User: Which surface of tubulin polymerization promoting protein does this minibinder cover?

Target: MRPHNEQSRDRTSKRLSTESNGTSDGGMGSSTPVELTALEESFRRFAIHGDTRATGKDMHGKNWSKLCKDCGVIDGKNITLTDVDIVFSKVKKKSCRTITYDEFKVALGELARKKYKEKSGEDAEAEVFKLIEGKGPSSQELRGLLPLRPSAV

Starting binder: SPEEEYYRREYLRALRRLRRLLIERGLKYTQEEVVERMGLRPEEYSARELVKRARKFYREFQQ

The predicted pose of the binder on its target:
Amino acid sequence: MRPHNEQSRDRTSKRLSTESNGTSDGGMGSSTPVELTALEESFRRFAIHGDTRATGKDMHGKNWSKLCKDCGVIDGKNITLTDVDIVFSKVKKKSCRTITYDEFKVALGELARKKYKEKSGEDAEAEVFKLIEGKGPSSQELRGLLPLRPSAV
Amino acid sequence: SPEEEYYRREYLRALRRLRRLLIERGLKYTQEEVVERMGLRPEEYSARELVKRARKFYREFQQ
Repeated sequence: MRPHNEQSRDRTSKRLSTESNGTSDGGMGSSTPVELTALEESFRRFAIHGDTRATGKDMHGKNWSKLCKDCGVIDGKNITLTDVDIVFSKVKKKSCRTITYDEFKVALGELARKKYKEKSGEDAEAEVFKLIEGKGPSSQELRGLLPLRPSAV
Repeated sequence: SPEEEYYRREYLRALRRLRRLLIERGLKYTQEEVVERMGLRPEEYSARELVKRARKFYREFQQ
């Protein structure tokens, strides 16, 4: 009789209590290196764009707008440039001019619910995340780069 | 007309206030960029209507 069933009972009990996303990887192994998700990788790529001093830990509004444009979150139909600017202002801390990765995900959730009104909030969010995963900023794309003109005033 | 000039001045003032709020919120746009991104379209709307729209956007960003 193999004694490996003791682990099975604990896992079965945890499965019953964690039905919606039943995995056992919820924070064990803090000493194990964890790679960034594809979404967080895309966040960092956009966050450092055009700024050699950026760390990728937070994102300025110009890079947030470029992300939404380059990835097709802005569609000229349900989501406008104005919508993404409003959401950025809404989710950021008032004392900051940037958003963190967690705030970025909250902002995407808000835009997703507006973009995909027929879906549940979680399904809409997954669709928007799919648009962004694997993407980086384009400097030569013909997608109508935002004209950031030099300010005189 | 004096009324149109009054609203034109009020619009420029409202636009400047909106831009300052946007900059403070990390949205560093020129006044021209604000006009474009907010869809204010000064060639399509009266000065009075532009004042109303700029003030509406200001309230949306202030929340």

Expert: The site in question is a mostly helical patch with an adjoining loop, although the starting binder has no reliable placement on it. All structures and outcomes here are computational estimates, not measurements.

User: What do the binder replacements K28D and E60A do together?

Expert: The predicted effect is positive, and this variant becomes the parent for the next replacements. The binder now has a defined position. Its loop residue Asp28 forms a salt bridge with target Arg97 and a backbone hydrogen bond with target Lys62, while Ala60 in helix 3 grazes target Thr82 and Ile86. An acid plausibly suits those basic neighbours better than lysine, but neither replacement is tested alone.

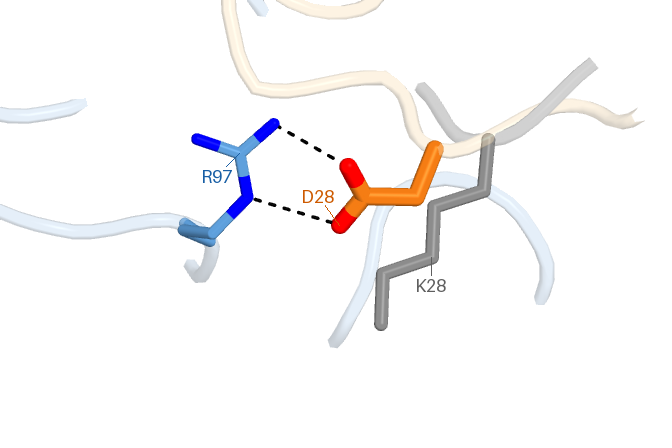
K28D beside target Arg97, with the old side chain gray, the new one orange and target residues blue. Throughout, dashed lines are the polar contacts of just the one model drawn; the text follows the consensus of the predictions, so the two can differ.

User: What about R25L with F61Q?

Expert: The predicted effect is strongly negative. In the parent, Arg25 in helix 1 rests against target Ser89, and Phe61 in helix 3 against target Asp85, Ile86 and Ser89. The variant cannot be placed reliably, and either replacement could be responsible.

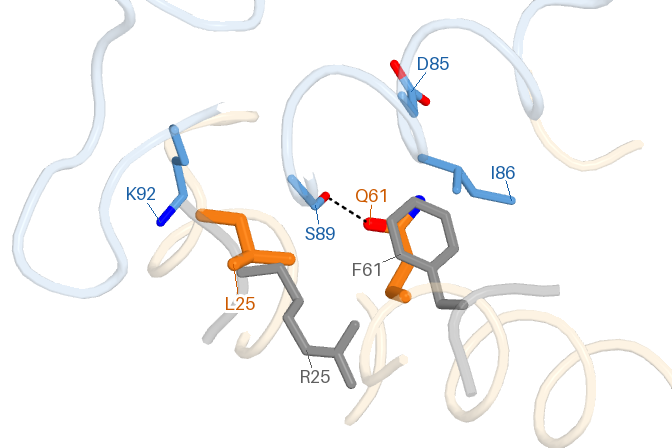
F61Q and R25L with target Asp85, Ile86, Ser89 and Lys92.

User: And R37V with M38Y, in helix 2?

Expert: This pair has a positive predicted effect and is carried forward. Binder Val37 gives up arginine's hydrogen bond to target Ser65 and salt bridge to Asp85, keeping contact with Leu81 and adding Leu142. Binder Met38 has no steady partner, whereas Tyr38 meets target Leu81 and hydrogen-bonds to Asp85, which may offset those losses.

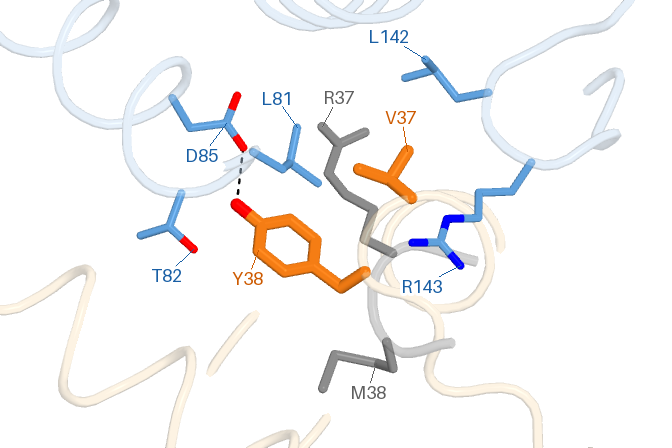
R37V and M38Y, old binder overlaid on the new pose, with target Leu81, Thr82, Asp85 and Leu142.

User: How does F61L fare?

Expert: Its predicted effect is positive, making this the new parent. Binder Leu61 contacts target Thr82 instead of Asp85 and Ile86. Binder Ala60 also settles against Thr82, though binder Tyr29 loses target Asp85. A smaller hydrophobic side chain may let helix 3 sit more comfortably.

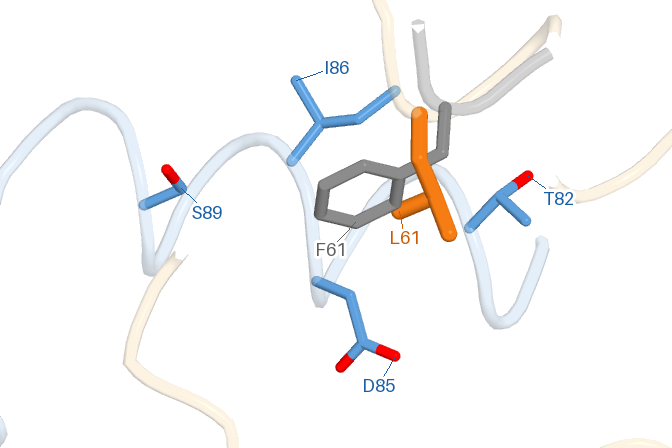
F61L with target Thr82, Asp85, Ile86 and Ser89.

User: What happens with L22R?

Expert: A large negative effect is predicted. Binder Leu22 in helix 1 only brushes target Asp85, yet arginine leaves no dependable binding arrangement. So faint a contact does not explain the result.

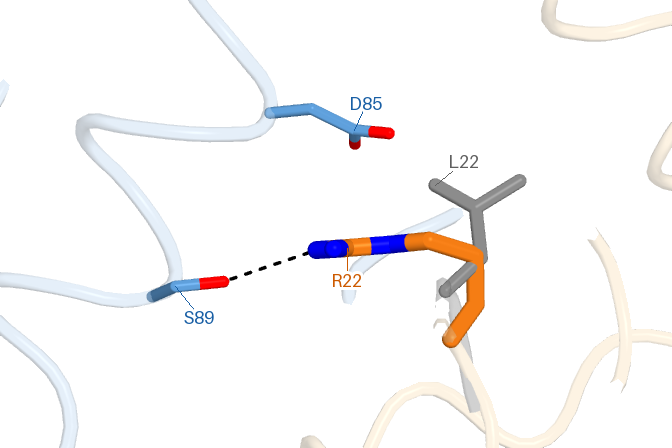
L22R with target Asp85 and Ser89.

User: And L27Y with A60V?

Expert: The predicted effect is sharply negative. The parent's loop residue Leu27 nestles against target Gly61, Asp85 and Phe88, and its Ala60 against target Thr82. The variant has no clear placement. Both side chains grow, so crowding at either position is possible.

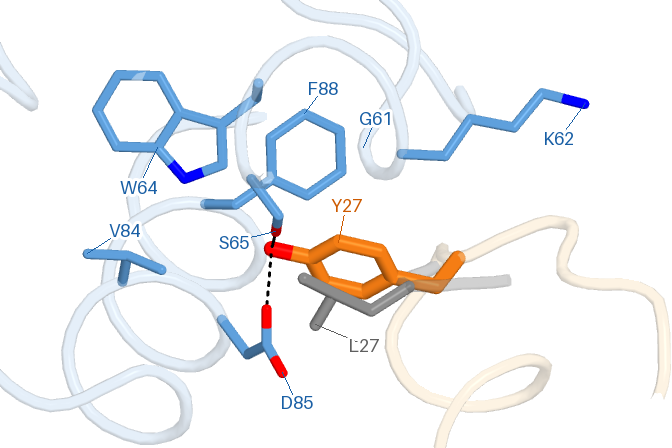
L27Y with target residues including Gly61, Asp85 and Phe88.

User: What about Y29D with E32F?

Expert: Their predicted effect is strongly negative, and the pose becomes uncertain. The parent's loop residue Tyr29 touches target Lys62 and hydrogen-bonds to Ser65, while its Glu32 in helix 2 has no steady partner. Losing the tyrosine is a plausible cause, but is not isolated.

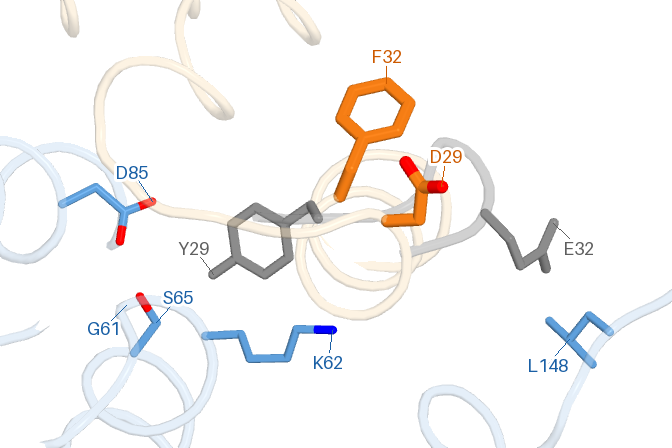
Y29D and E32F, overlaid on the parent's pose, with target Gly61, Lys62, Ser65 and Asp85.

User: What does V37Y do?

Expert: The predicted effect is negative. Binder Val37 contacts target Leu81, whereas tyrosine lies against target Lys62, and binder Phe57 loses target Thr82. The ring may fit poorly beside Leu81.

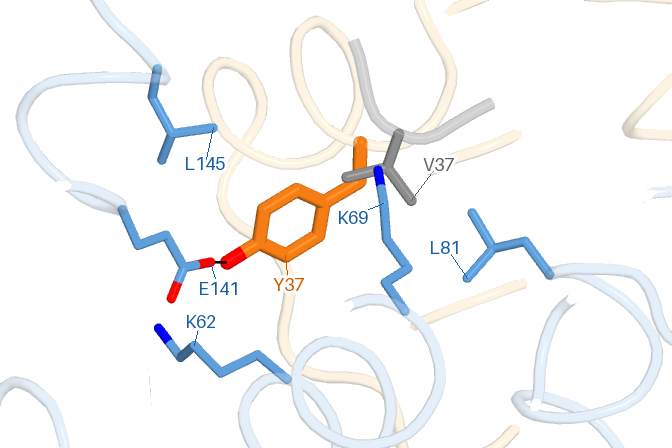
V37Y with target Lys62, Lys69, Leu81, Glu141 and Leu145.

User: And G26Y?

Expert: This has a large negative predicted effect. The binder's loop residue Gly26 skims target Phe88, Lys92 and Arg97, and with tyrosine no convincing complex emerges. The loop may need glycine's small size or backbone freedom.

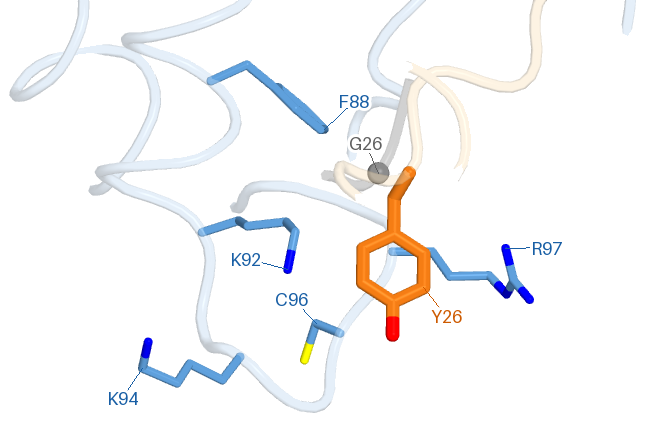
G26Y with target Phe88, Lys92 and Arg97.

User: How do E36D and F57M fare?

Expert: Together their predicted effect is strongly negative. Binder Glu36 in helix 2 grazes target Arg143 and Gly144, while the shorter Asp36 makes no steady contact. In helix 3, Met57 only brushes target Thr82, where Phe57 packs, and binder Ala60 loses that contact too. Looser packing may contribute, but the replacements are not separated.

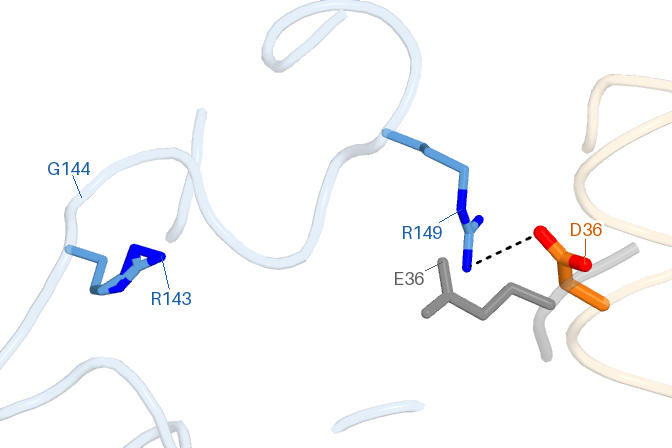
E36D with target Arg143, Gly144 and Arg149.

User: What about G26D with E36D?

Expert: The predicted effect is again strongly negative. Binder Asp26 presses against target Lys92 and Arg97, which glycine only skims, and forms a salt bridge with Lys92. Binder Asp36 remains peripheral. However, binder Ile23 loses its backbone hydrogen bond to target Arg97, so the new charge pair may come at the expense of backbone geometry. E36D could also be responsible.

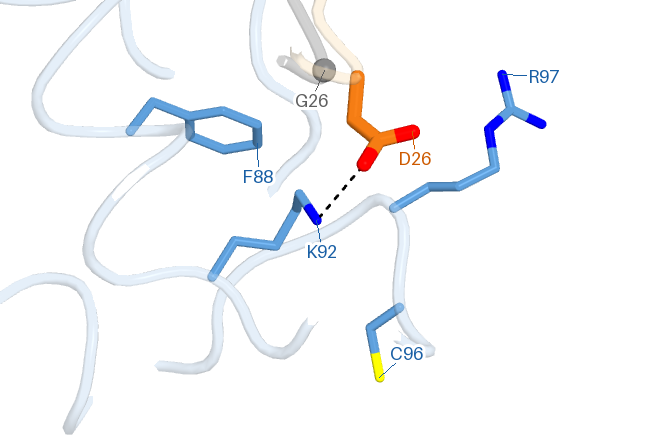
G26D with target Phe88, Lys92, Cys96 and Arg97.

User: What does Y38L do?

Expert: A large negative effect is predicted. Binder Tyr38 lies against target Leu81 and Thr82 and hydrogen-bonds to Asp85, while the leucine variant has no reliable placement. Leucine, like the original methionine, lacks the ring and hydroxyl, suggesting that hydrophobicity alone is insufficient.

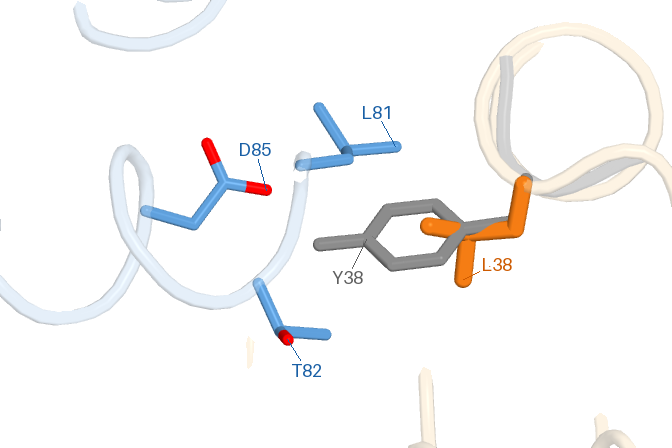
Y38L, overlaid on the parent's pose, with target Leu81, Thr82 and Asp85.

User: And L61Y?

Expert: Its predicted effect is sharply negative. Binder Tyr61 keeps leucine's contact with target Thr82 and adds Asp85 and Ile86, but binder Tyr38 and Phe57 both lose Thr82. As with phenylalanine, an aromatic ring here may be too bulky for its neighbours to settle.

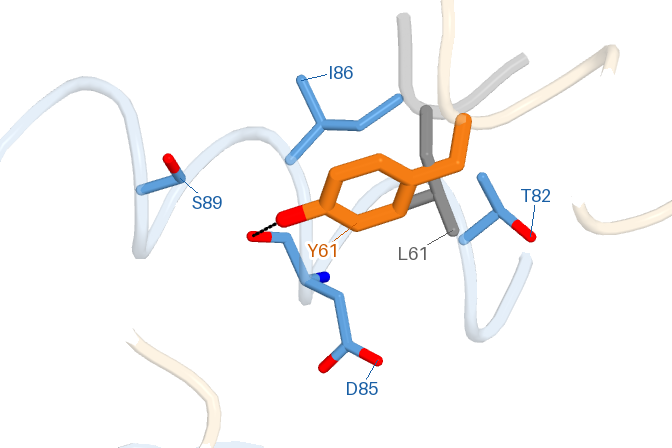
L61Y with target Thr82, Asp85, Ile86 and Ser89.

User: How does R25W fare?

Expert: The predicted effect is negative. Binder Trp25 retains arginine's packing against target Ser89, adds a backbone hydrogen bond to it and reaches target Ile86. These added contacts leave the decline unexplained.

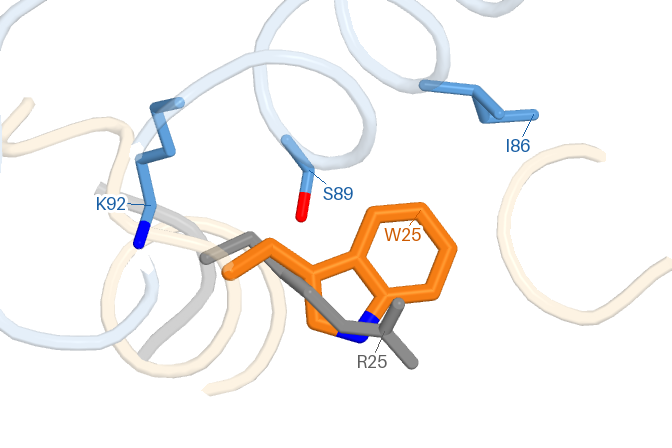
R25W with target Ile86, Ser89 and Lys92.

User: What about L27D?

Expert: This variant has a strongly negative predicted effect. Binder Leu27 fits against target Gly61, Asp85 and Phe88, but with aspartate the binder's position is uncertain. The acid probably sacrifices hydrophobic contact with target Phe88 and may be repelled by target Asp85.

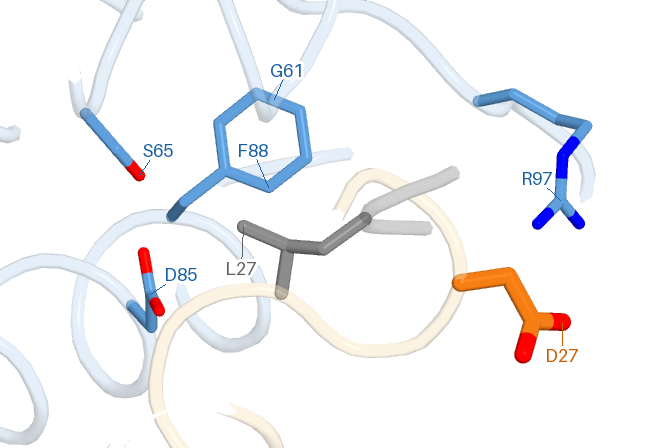
L27D, overlaid on the parent's pose, with target Gly61, Ser65, Asp85, Phe88 and Arg97.

User: What happens with V37R?

Expert: The predicted effect is positive, and the replacement is kept. Like valine, binder Arg37 touches target Leu81, but it also hydrogen-bonds to Ser65 and forms a salt bridge with Asp85. The pose shifts: binder Arg25 gains a hydrogen bond to target Ser89, binder Tyr29 trades target Lys62 and Ser65 for Asp85, and binder Glu33 loses its salt bridge with Lys62. Arginine's long stem and charged tip seem to suit this mixed surface. That hints that M38Y drives the earlier paired gain, although binder position 61 now differs.

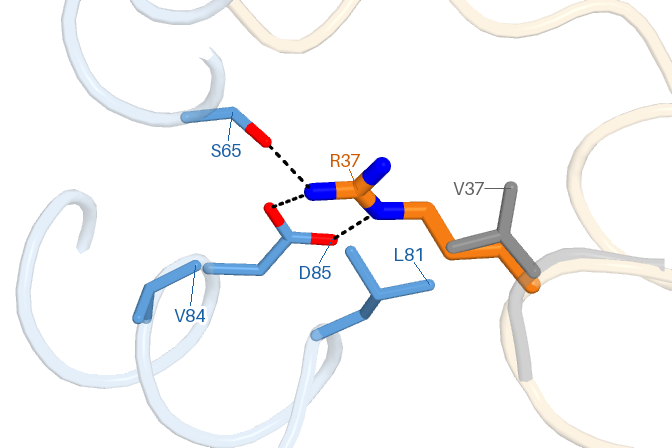
V37R, old binder overlaid on the new pose, with target Ser65, Leu81, Val84 and Asp85.

User: Which variant ranks highest overall?

Expert: That last one, which is predicted to be far better than the start and has a well-defined modelled interface. It carries K28D, M38Y, E60A and F61L, with the original Arg37 restored.

Final binder: SPEEEYYRREYLRALRRLRRLLIERGLDYTQEEVVERYGLRPEEYSARELVKRARKFYRALQQ

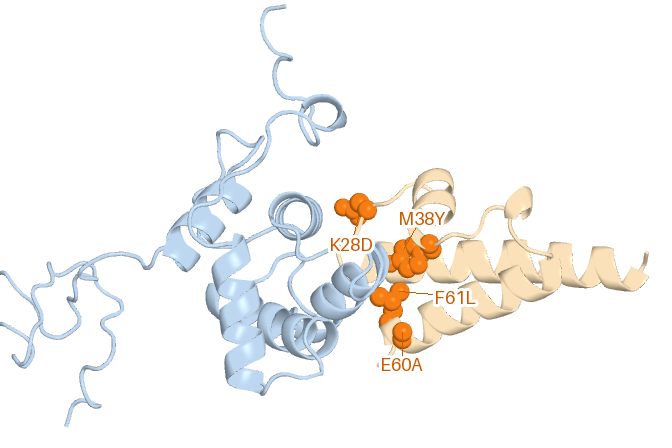
The whole final complex, target pale blue and binder pale orange, with side chains that differ from the start as orange spheres.

User: What does this target want from a binder?

Expert: The predictions favor surrounding target Asp85 with a positive charge and hydrogen-bond donors: binder Arg37, Tyr38 and Tyr29. In the binder's loop, they favor glycine at 26, a hydrophobic leucine at 27 against target Phe88, and an acid at 28 facing target Arg97, which also bonds to the backbone of binder Ile23. Binder Arg25 supplies a polar contact to target Ser89. Along helix 3, aromatic Phe57, small Ala60 and aliphatic Leu61 cover target Thr82 and Ile86.

They disfavor the aromatic side chains tried at binder positions 25, 26, 37 and 61, along with arginine at 22, aspartate at 27 and leucine at 38. Extra contacts alone do not ensure better predicted binding, especially when neighbouring residues lose theirs.